Researcher: An arginine stands on a helix of the thiosulfate sulfurtransferase PspE, beside a hydrophobic patch and a second arginine, at the site our minibinder is modelled to cover.

The target sequence is: MKEITFNDFYQLYQNSSLSVLDVREVEEFEALHLEGARNFPLSQLADTYEQLDKDNLYYVICKSGIRSARACQFLSEQGYEVINVQGGMDALE

The starting binder is: SPDEALLAALRIINASPEVRREAVRRLSPAERERYRQLKEVMKGKLAAWKAIVQAKGPAASREEQAALLFYFVAVDLLSDLVREIGRYEERERQ

Here is the predicted structure of the unmutated complex.
Amino acid sequence: MKEITFNDFYQLYQNSSLSVLDVREVEEFEALHLEGARNFPLSQLADTYEQLDKDNLYYVICKSGIRSARACQFLSEQGYEVINVQGGMDALE
Amino acid sequence: SPDEALLAALRIINASPEVRREAVRRLSPAERERYRQLKEVMKGKLAAWKAIVQAKGPAASREEQAALLFYFVAVDLLSDLVREIGRYEERERQ
């Protein structure tokens, strides 16, 4: 599974236009999220993933990196190119 | 209900440190035990759906994949809450 540390991800995020998937639940996303991120809750991902463009590389984030790692496993099995953001939104503290 | 319990867990684990600590403090010993039991139930569900999806591989239905992902989220959220409960209880003993 392809992974990136939060610090390296955040540097890229600040300096380029990345496709970011936030797989936290809606209430978590609404409370605080990265600008431009799209919310695809892991709990609903099996029913929503087909909306994603297979030509894009997605950086996948959650709270701690655990849910996003599982999301990356699922999306990769469906043929998407994905990178897990280790440490997740918790790293912003 | 289990859905209400999961939503409550979500709200507690994502609160600020002070709000989270107070929310955990207000949980009765019975409520704390109910969260621990719910976590174990959800772990059982997760293990069962994981076995089904692993056995079927690409043949797993959308509904089976959805169940696996739902229970994965449930276990993750409850594990975080049970961990916070344990931290609070350890601090109270000190």

Modeller: All structures and outcomes here are computed predictions, with no measured affinities behind them. The binder's fourth helix lies across that arginine, target Arg67, along with target Leu42, Arg70 and Phe74. Its first helix faces an acidic stretch formed by target Glu25, Glu27 and Glu28.

Researcher: With the start as our working design, take glutamate in place of Leu10, which rests against target Glu25 and Glu28. Is predicted binding diminished?

Modeller: Yes, greatly, and the variant has no reliable placement on the target. A negative charge beside two glutamates probably repels them.

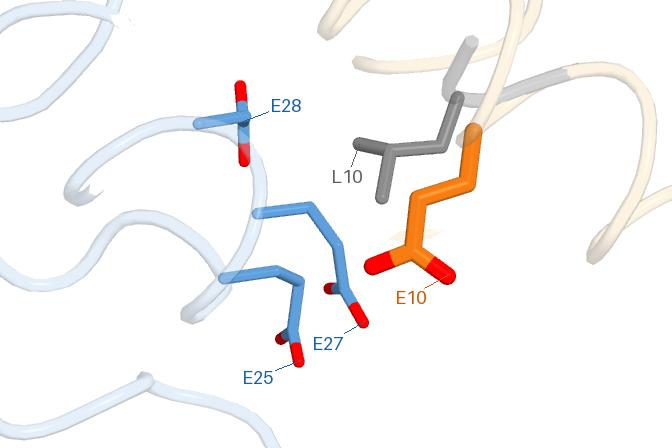
Glutamate in place of Leu10 near target Glu25, Glu27 and Glu28, with the old side chain gray, the new one orange and target residues blue. Throughout, dashed lines are the polar contacts of just the one model drawn; the description keeps to bonds found in a majority of the models.

Researcher: Binder Val73 sits against target Leu42, Ser43 and Arg67. Does leucine in place of Val73 make a better predicted binder than the working design?

Modeller: No, a far poorer one, with no convincing bound arrangement. Leucine is also hydrophobic but reaches farther, which suggests that room here is limited.

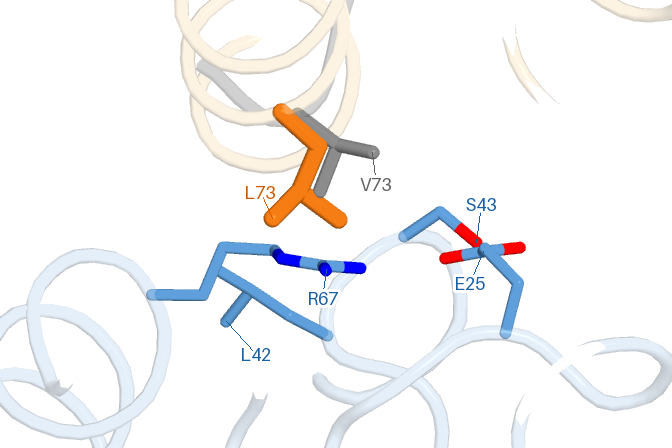
Leucine in place of Val73, overlaid on the earlier pose, with target Glu25, Leu42, Ser43 and Arg67.

Researcher: Binder Asp76 lies against target Arg67 and forms a salt bridge with it. With valine in place of Asp76, is the variant expected to bind less or more avidly?

Modeller: Much less avidly, and its position becomes uncertain. Valine cannot pair with arginine's positive charge, so the lost bridge is the likely cause.

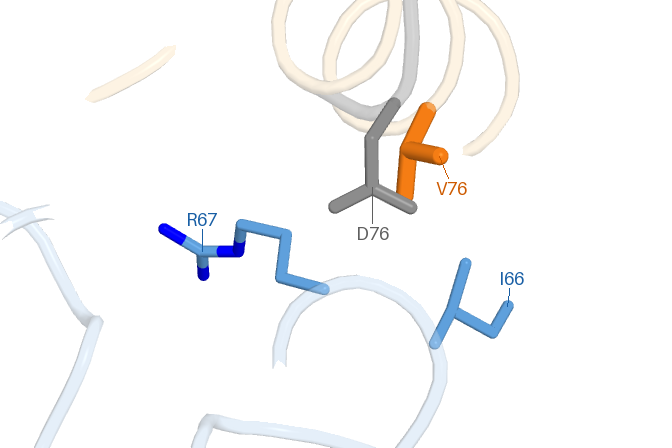
Valine in place of Asp76, overlaid on the earlier pose, with target Ile66 and Arg67.

Researcher: Consider asparagine in place of Leu7, which grazes target Glu27, plus leucine in place of Phe72, which nestles among target Leu42, Ile66, Arg67 and Arg70. Is modelled binding diminished?

Modeller: Yes, severely, and no dependable complex emerges. Losing the broad aromatic ring may matter, as may asparagine's weaker preference for helices, but this pair cannot separate the two.

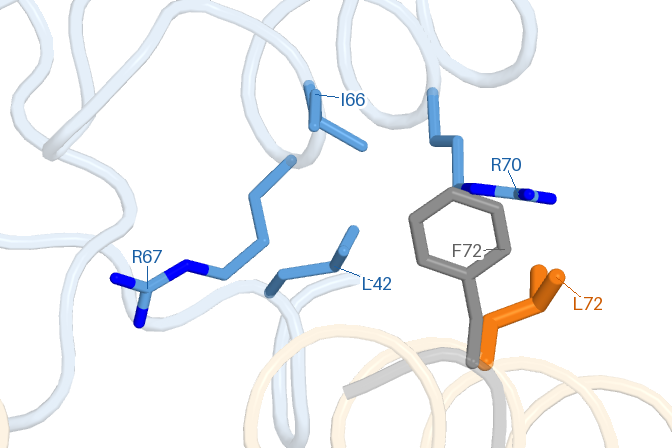
Leucine in place of Phe72, with target Leu42, Ile66, Arg67 and Arg70.

Researcher: What about threonine in place of Leu10, next to target Glu25 and Glu28, with serine in place of Leu68, which brushes target Arg70? Is that a better predicted binder?

Modeller: Yes, it is better, and it becomes the working design. Binder Thr10 keeps the contact with target Glu28, while binder Ser68 only skims target Arg70. Small polar groups may suit these edges, but the contacts don't explain the gain or say which replacement supplies it.

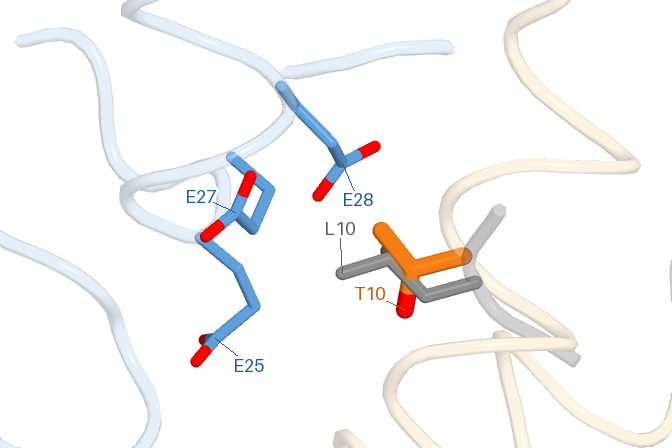
Threonine in place of Leu10, with target Glu25, Glu27 and Glu28.

Researcher: Binder Val73 now touches target Glu25 as well as Leu42, Ser43 and Arg67. With glutamine in place of Val73, is the variant predicted to bind less or more avidly?

Modeller: Far less avidly, without a trustworthy placement. Polar glutamine and nonpolar leucine are both longer than valine, so crowding is a plausible shared cause.

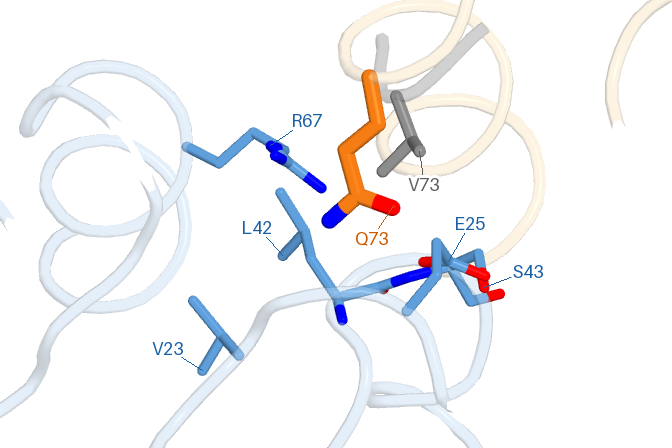
Glutamine in place of Val73, overlaid on the earlier pose, with target Val23, Glu25, Leu42, Ser43 and Arg67.

Researcher: Take threonine in place of Phe72, removing the ring that meets target Leu42, Ile66, Arg67 and Arg70. Is computed binding diminished?

Modeller: Yes, diminished. Threonine still reaches target Leu42 and Arg70 but loses Ile66 and Arg67. Binder Ser68 gains a hydrogen bond to target Arg70, apparently too little in this design to offset the reduced packing.

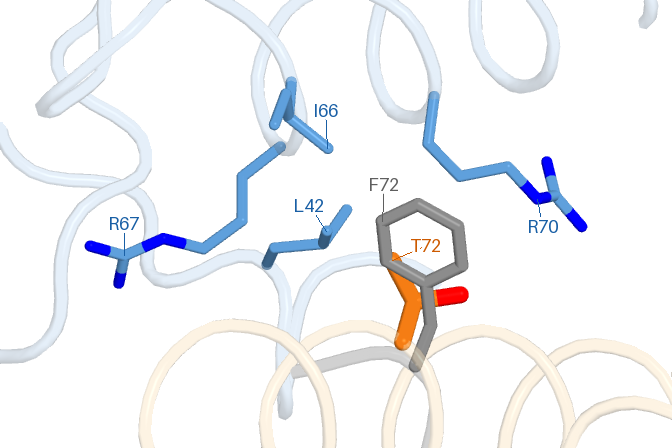
Threonine in place of Phe72, with target Leu42, Ile66, Arg67 and Arg70.

Researcher: Binder Leu38 has no lasting target contact, whereas binder Leu69 presses against target Leu42, Ala46, Arg70 and Phe74. Do glutamine in place of Leu38 and phenylalanine in place of Leu69 make a better predicted binder?

Modeller: No, a much poorer one. Phenylalanine meets the same partners, so contacts alone don't account for it. The ring may fit awkwardly, or the glutamine may unsettle the binder's own fold through its third helix.

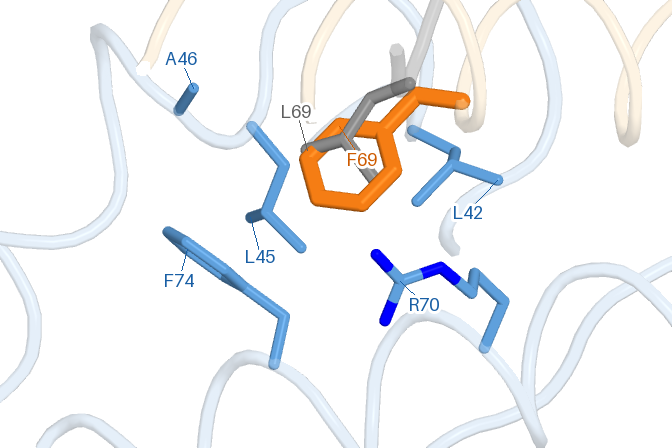
Phenylalanine in place of Leu69, with target Leu42, Leu45, Ala46, Arg70 and Phe74.

Researcher: Binder Ala66 only just reaches target Ala46 and Asp47. With threonine in place of Ala66, is the variant expected to bind less or more avidly?

Modeller: More avidly, and the replacement joins the working design. Threonine, which brings a hydroxyl group, hydrogen-bonds to target Asp47. That bond probably helps, even though binder Leu69 loses touch with target Ala46 in this structure.

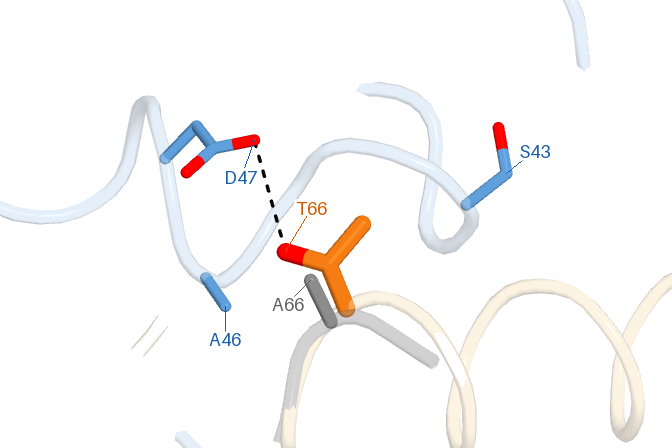
Threonine in place of Ala66, with target Ser43, Ala46 and Asp47.

Researcher: Now take leucine in place of Thr10, which touches target Glu28, and lysine in place of Ile12, which has no consistent target partner. Is predicted binding diminished?

Modeller: No, it is enhanced, and both replacements carry forward. The restored leucine makes no stable contact, and the lysine just grazes target Glu27. Binder Arg11 now lies against target Glu25 and Glu27, and binder Ala15 against that same Glu27. Meanwhile, binder Leu7 loses its packing with target Glu27, and binder Asn14 its packing and hydrogen bond with target Glu28. Added positive charge may resettle the helix along the acidic stretch, though neither replacement is isolated.

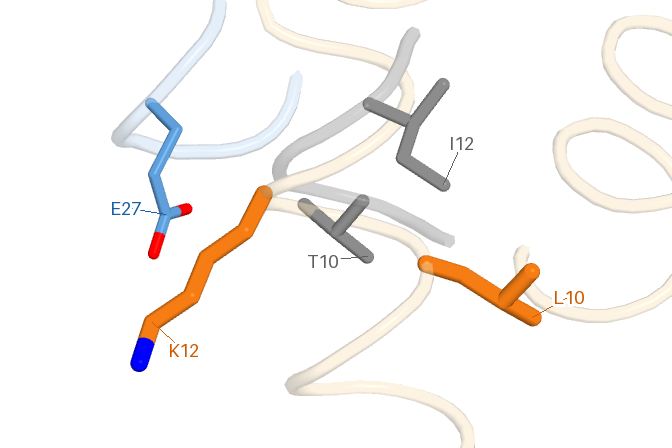
Leucine in place of Thr10 and lysine in place of Ile12 near target Glu27, with the old binder overlaid on the new pose.

Researcher: Besides those contacts, binder Arg11 forms a salt bridge with target Glu27, which binder Ala15 also touches. Do glutamate in place of Arg11 and leucine in place of Ala15 make a better modelled binder?

Modeller: No, a far poorer one. The glutamate still touches target Glu25 and Glu27 and hydrogen-bonds to the latter's backbone, but the bridge is gone and its charge sits close to that of target Glu25. The leucine meets target Glu27 and Glu28. Elsewhere, binder Val73 regains target Arg67 and binder Asp80 leaves target Lys63. Charge reversal seems the likeliest cause, although the leucine may contribute.

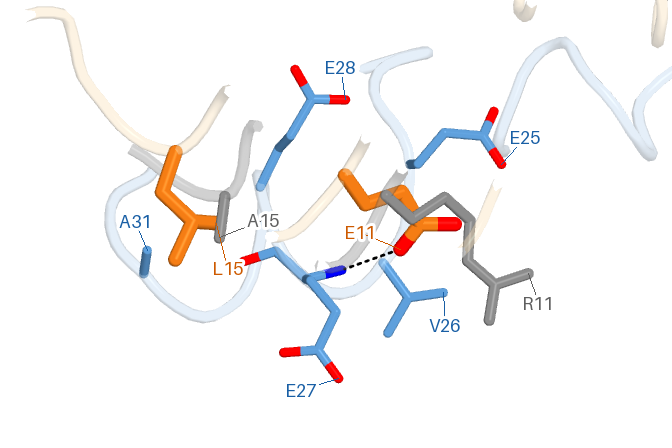
Glutamate in place of Arg11 and leucine in place of Ala15, with target Glu25, Val26, Glu27, Glu28 and Ala31.

Researcher: In the working design, binder Asp80 leans on target Lys63. With asparagine in place of Asp80, is the variant predicted to bind less or more avidly?

Modeller: About equally avidly, so the aspartate stays. The similarly shaped asparagine keeps the contact, suggesting that charge matters little here.

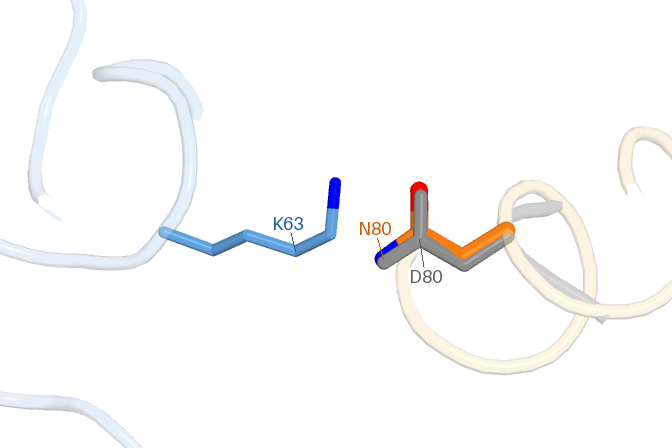
Asparagine in place of Asp80, with target Lys63.

Researcher: Consider asparagine in place of Ser68, which skims target Arg70, and proline in place of Val73, which rests on target Glu25, Leu42 and Ser43. Is expected binding diminished?

Modeller: Yes, sharply, with no credible docking arrangement. Proline lacks the backbone hydrogen that a helix uses for bonding and could distort the fourth helix, though the asparagine's share is unknown.

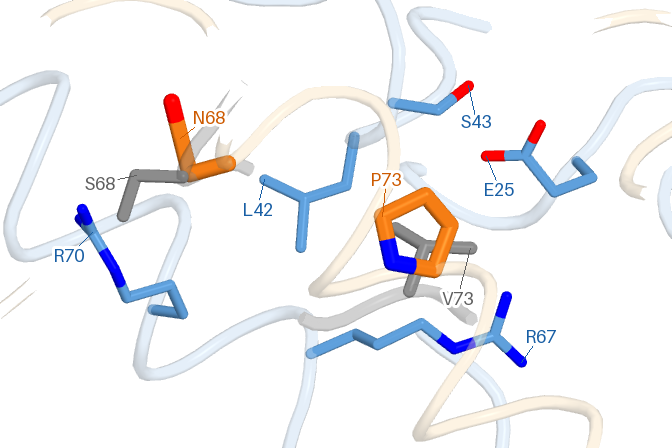
Proline in place of Val73 and asparagine in place of Ser68, overlaid on the earlier pose, with target Glu25, Leu42, Ser43, Arg67 and Arg70.

Researcher: Binder Leu69 currently meets target Leu42, Ala46, Arg70 and Phe74, while binder Phe72 covers target Leu42, Ile66, Arg67 and Arg70. Do methionine in place of Leu69 and threonine in place of Phe72 make a better predicted binder?

Modeller: No, they're about on par, and neither is kept. Threonine again touches only target Leu42 and Arg70, while methionine keeps leucine's partners and adds target Leu45. Binder Arg62 reaches target Ala46 and trades packing for a salt bridge at target Asp47, which loses its hydrogen bond to binder Thr66. Binder Gln65 gains one to target Arg70. These gains might offset the missing ring, but methionine cannot be credited alone.

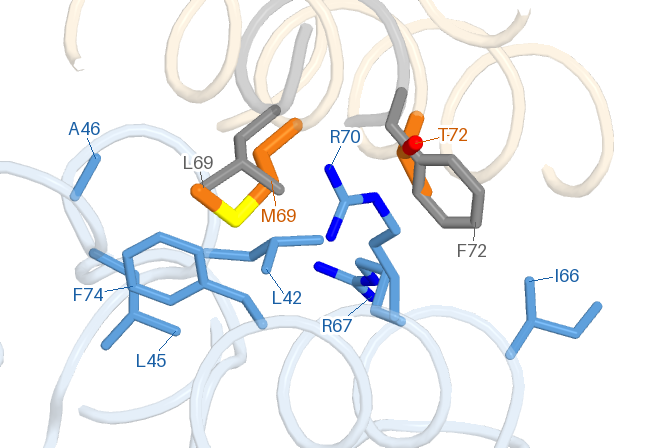
Methionine in place of Leu69 and threonine in place of Phe72, with target Leu42, Leu45, Ala46, Ile66, Arg67, Arg70 and Phe74.

Researcher: Suppose threonine in place of Phe72, removing the same ring, comes with alanine in place of Thr66, which hydrogen-bonds to target Asp47. Is that variant expected to bind less or more avidly?

Modeller: About equally avidly, so the working design stands. The alanine grazes target Ala46, the threonine touches target Leu42 and Arg70, and binder Arg62 loses its packing with target Asp47. Binder Ser68 again hydrogen-bonds to target Arg70. Earlier comparisons favor both original residues, and the contacts don't explain this tie; the effects may depend on the surrounding sequence.

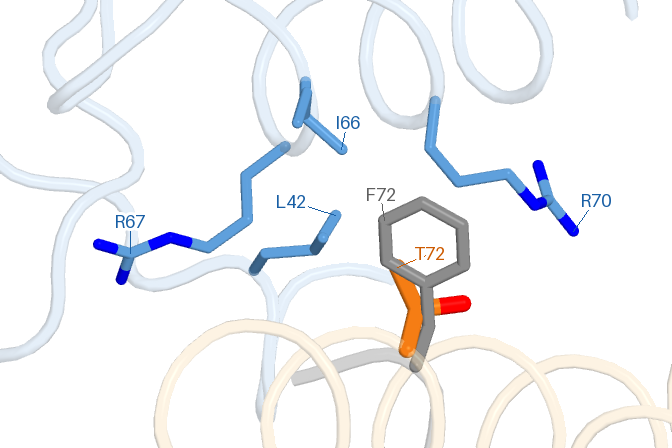
Threonine in place of Phe72, with target Leu42, Ile66, Arg67 and Arg70.

Researcher: Take aspartate in place of Arg20, whose positive charge lies near target Lys63, and aspartate in place of Leu69, which covers target Leu42, Ala46, Arg70 and Phe74. Is computed binding diminished?

Modeller: Yes, greatly. Binder Asp20 has no regular partner. Binder Asp69 keeps target Leu42 and forms a salt bridge with Arg70, but loses Ala46 and Phe74. Binder Arg11 also switches its bridge from target Glu27 to Glu25. Putting a charge on a hydrophobic patch probably costs more than a bridge repays, though either replacement could contribute.

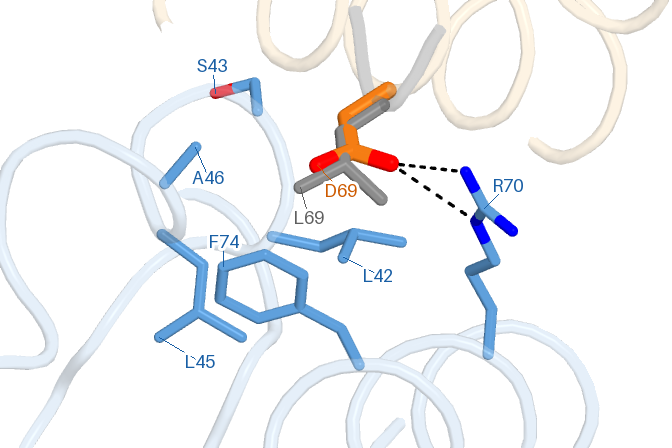
Aspartate in place of Leu69, with target Leu42, Ser43, Leu45, Ala46, Arg70 and Phe74.

Researcher: What about alanine in place of Asn14, now in slight contact with target Glu28, and leucine in place of Arg20, near target Lys63? Is that a better predicted binder?

Modeller: No, they're roughly on par, and neither carries forward. The alanine still brushes target Glu28, and the leucine makes no lasting contact. Binder Arg11 moves its bridge from target Glu27 to Glu25 and hydrogen-bonds to target Ser43. The like charges around target Lys63 seem to cost little.

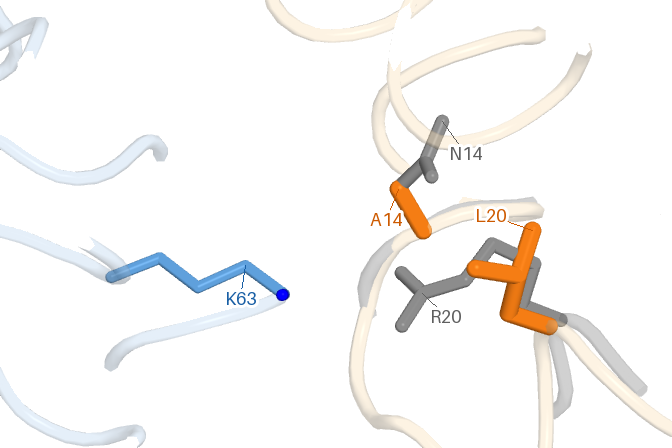
Alanine in place of Asn14 and leucine in place of Arg20, with target Lys63.

Researcher: Which design comes out best overall?

Modeller: The one with lysine in place of Ile12, threonine in place of Ala66 and serine in place of Leu68. It is predicted to bind far better than the start, with a confidently modelled interface.

Its sequence is: SPDEALLAALRKINASPEVRREAVRRLSPAERERYRQLKEVMKGKLAAWKAIVQAKGPAASREEQTASLFYFVAVDLLSDLVREIGRYEERERQ

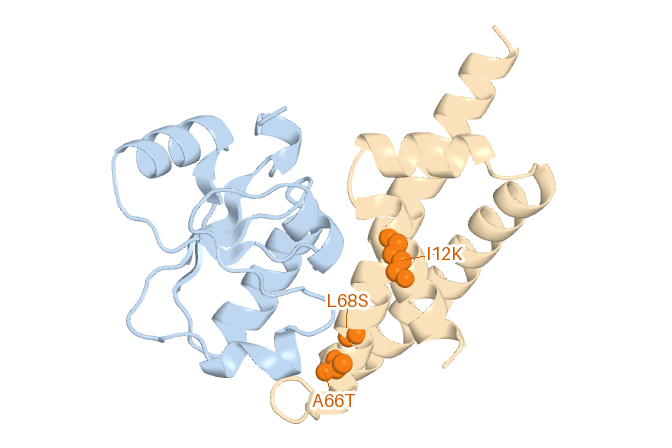
The whole final complex, with the target pale blue, the binder pale orange and side chains that differ from the start as orange spheres.

Researcher: What does this target want from a binder?

Modeller: The predictions favor a fourth helix with a hydrophobic face around target Leu42. On the binder, that means compact valine at 73, leucine or possibly methionine at 69, and preferably phenylalanine at 72, although threonine there is tolerated in some combinations. Polar partners flank that face: binder Asp76 for target Arg67 and, less consistently, binder Thr66 for target Asp47. On the first helix, they appear to favor positive charge, with binder Arg11 and perhaps Lys12 near the target's glutamates.

They disfavor longer side chains at binder position 73, valine at 76 and glutamate at 10. Paired replacements also caution against glutamate at 11, aspartate or phenylalanine at 69, leucine at 72 and proline at 73.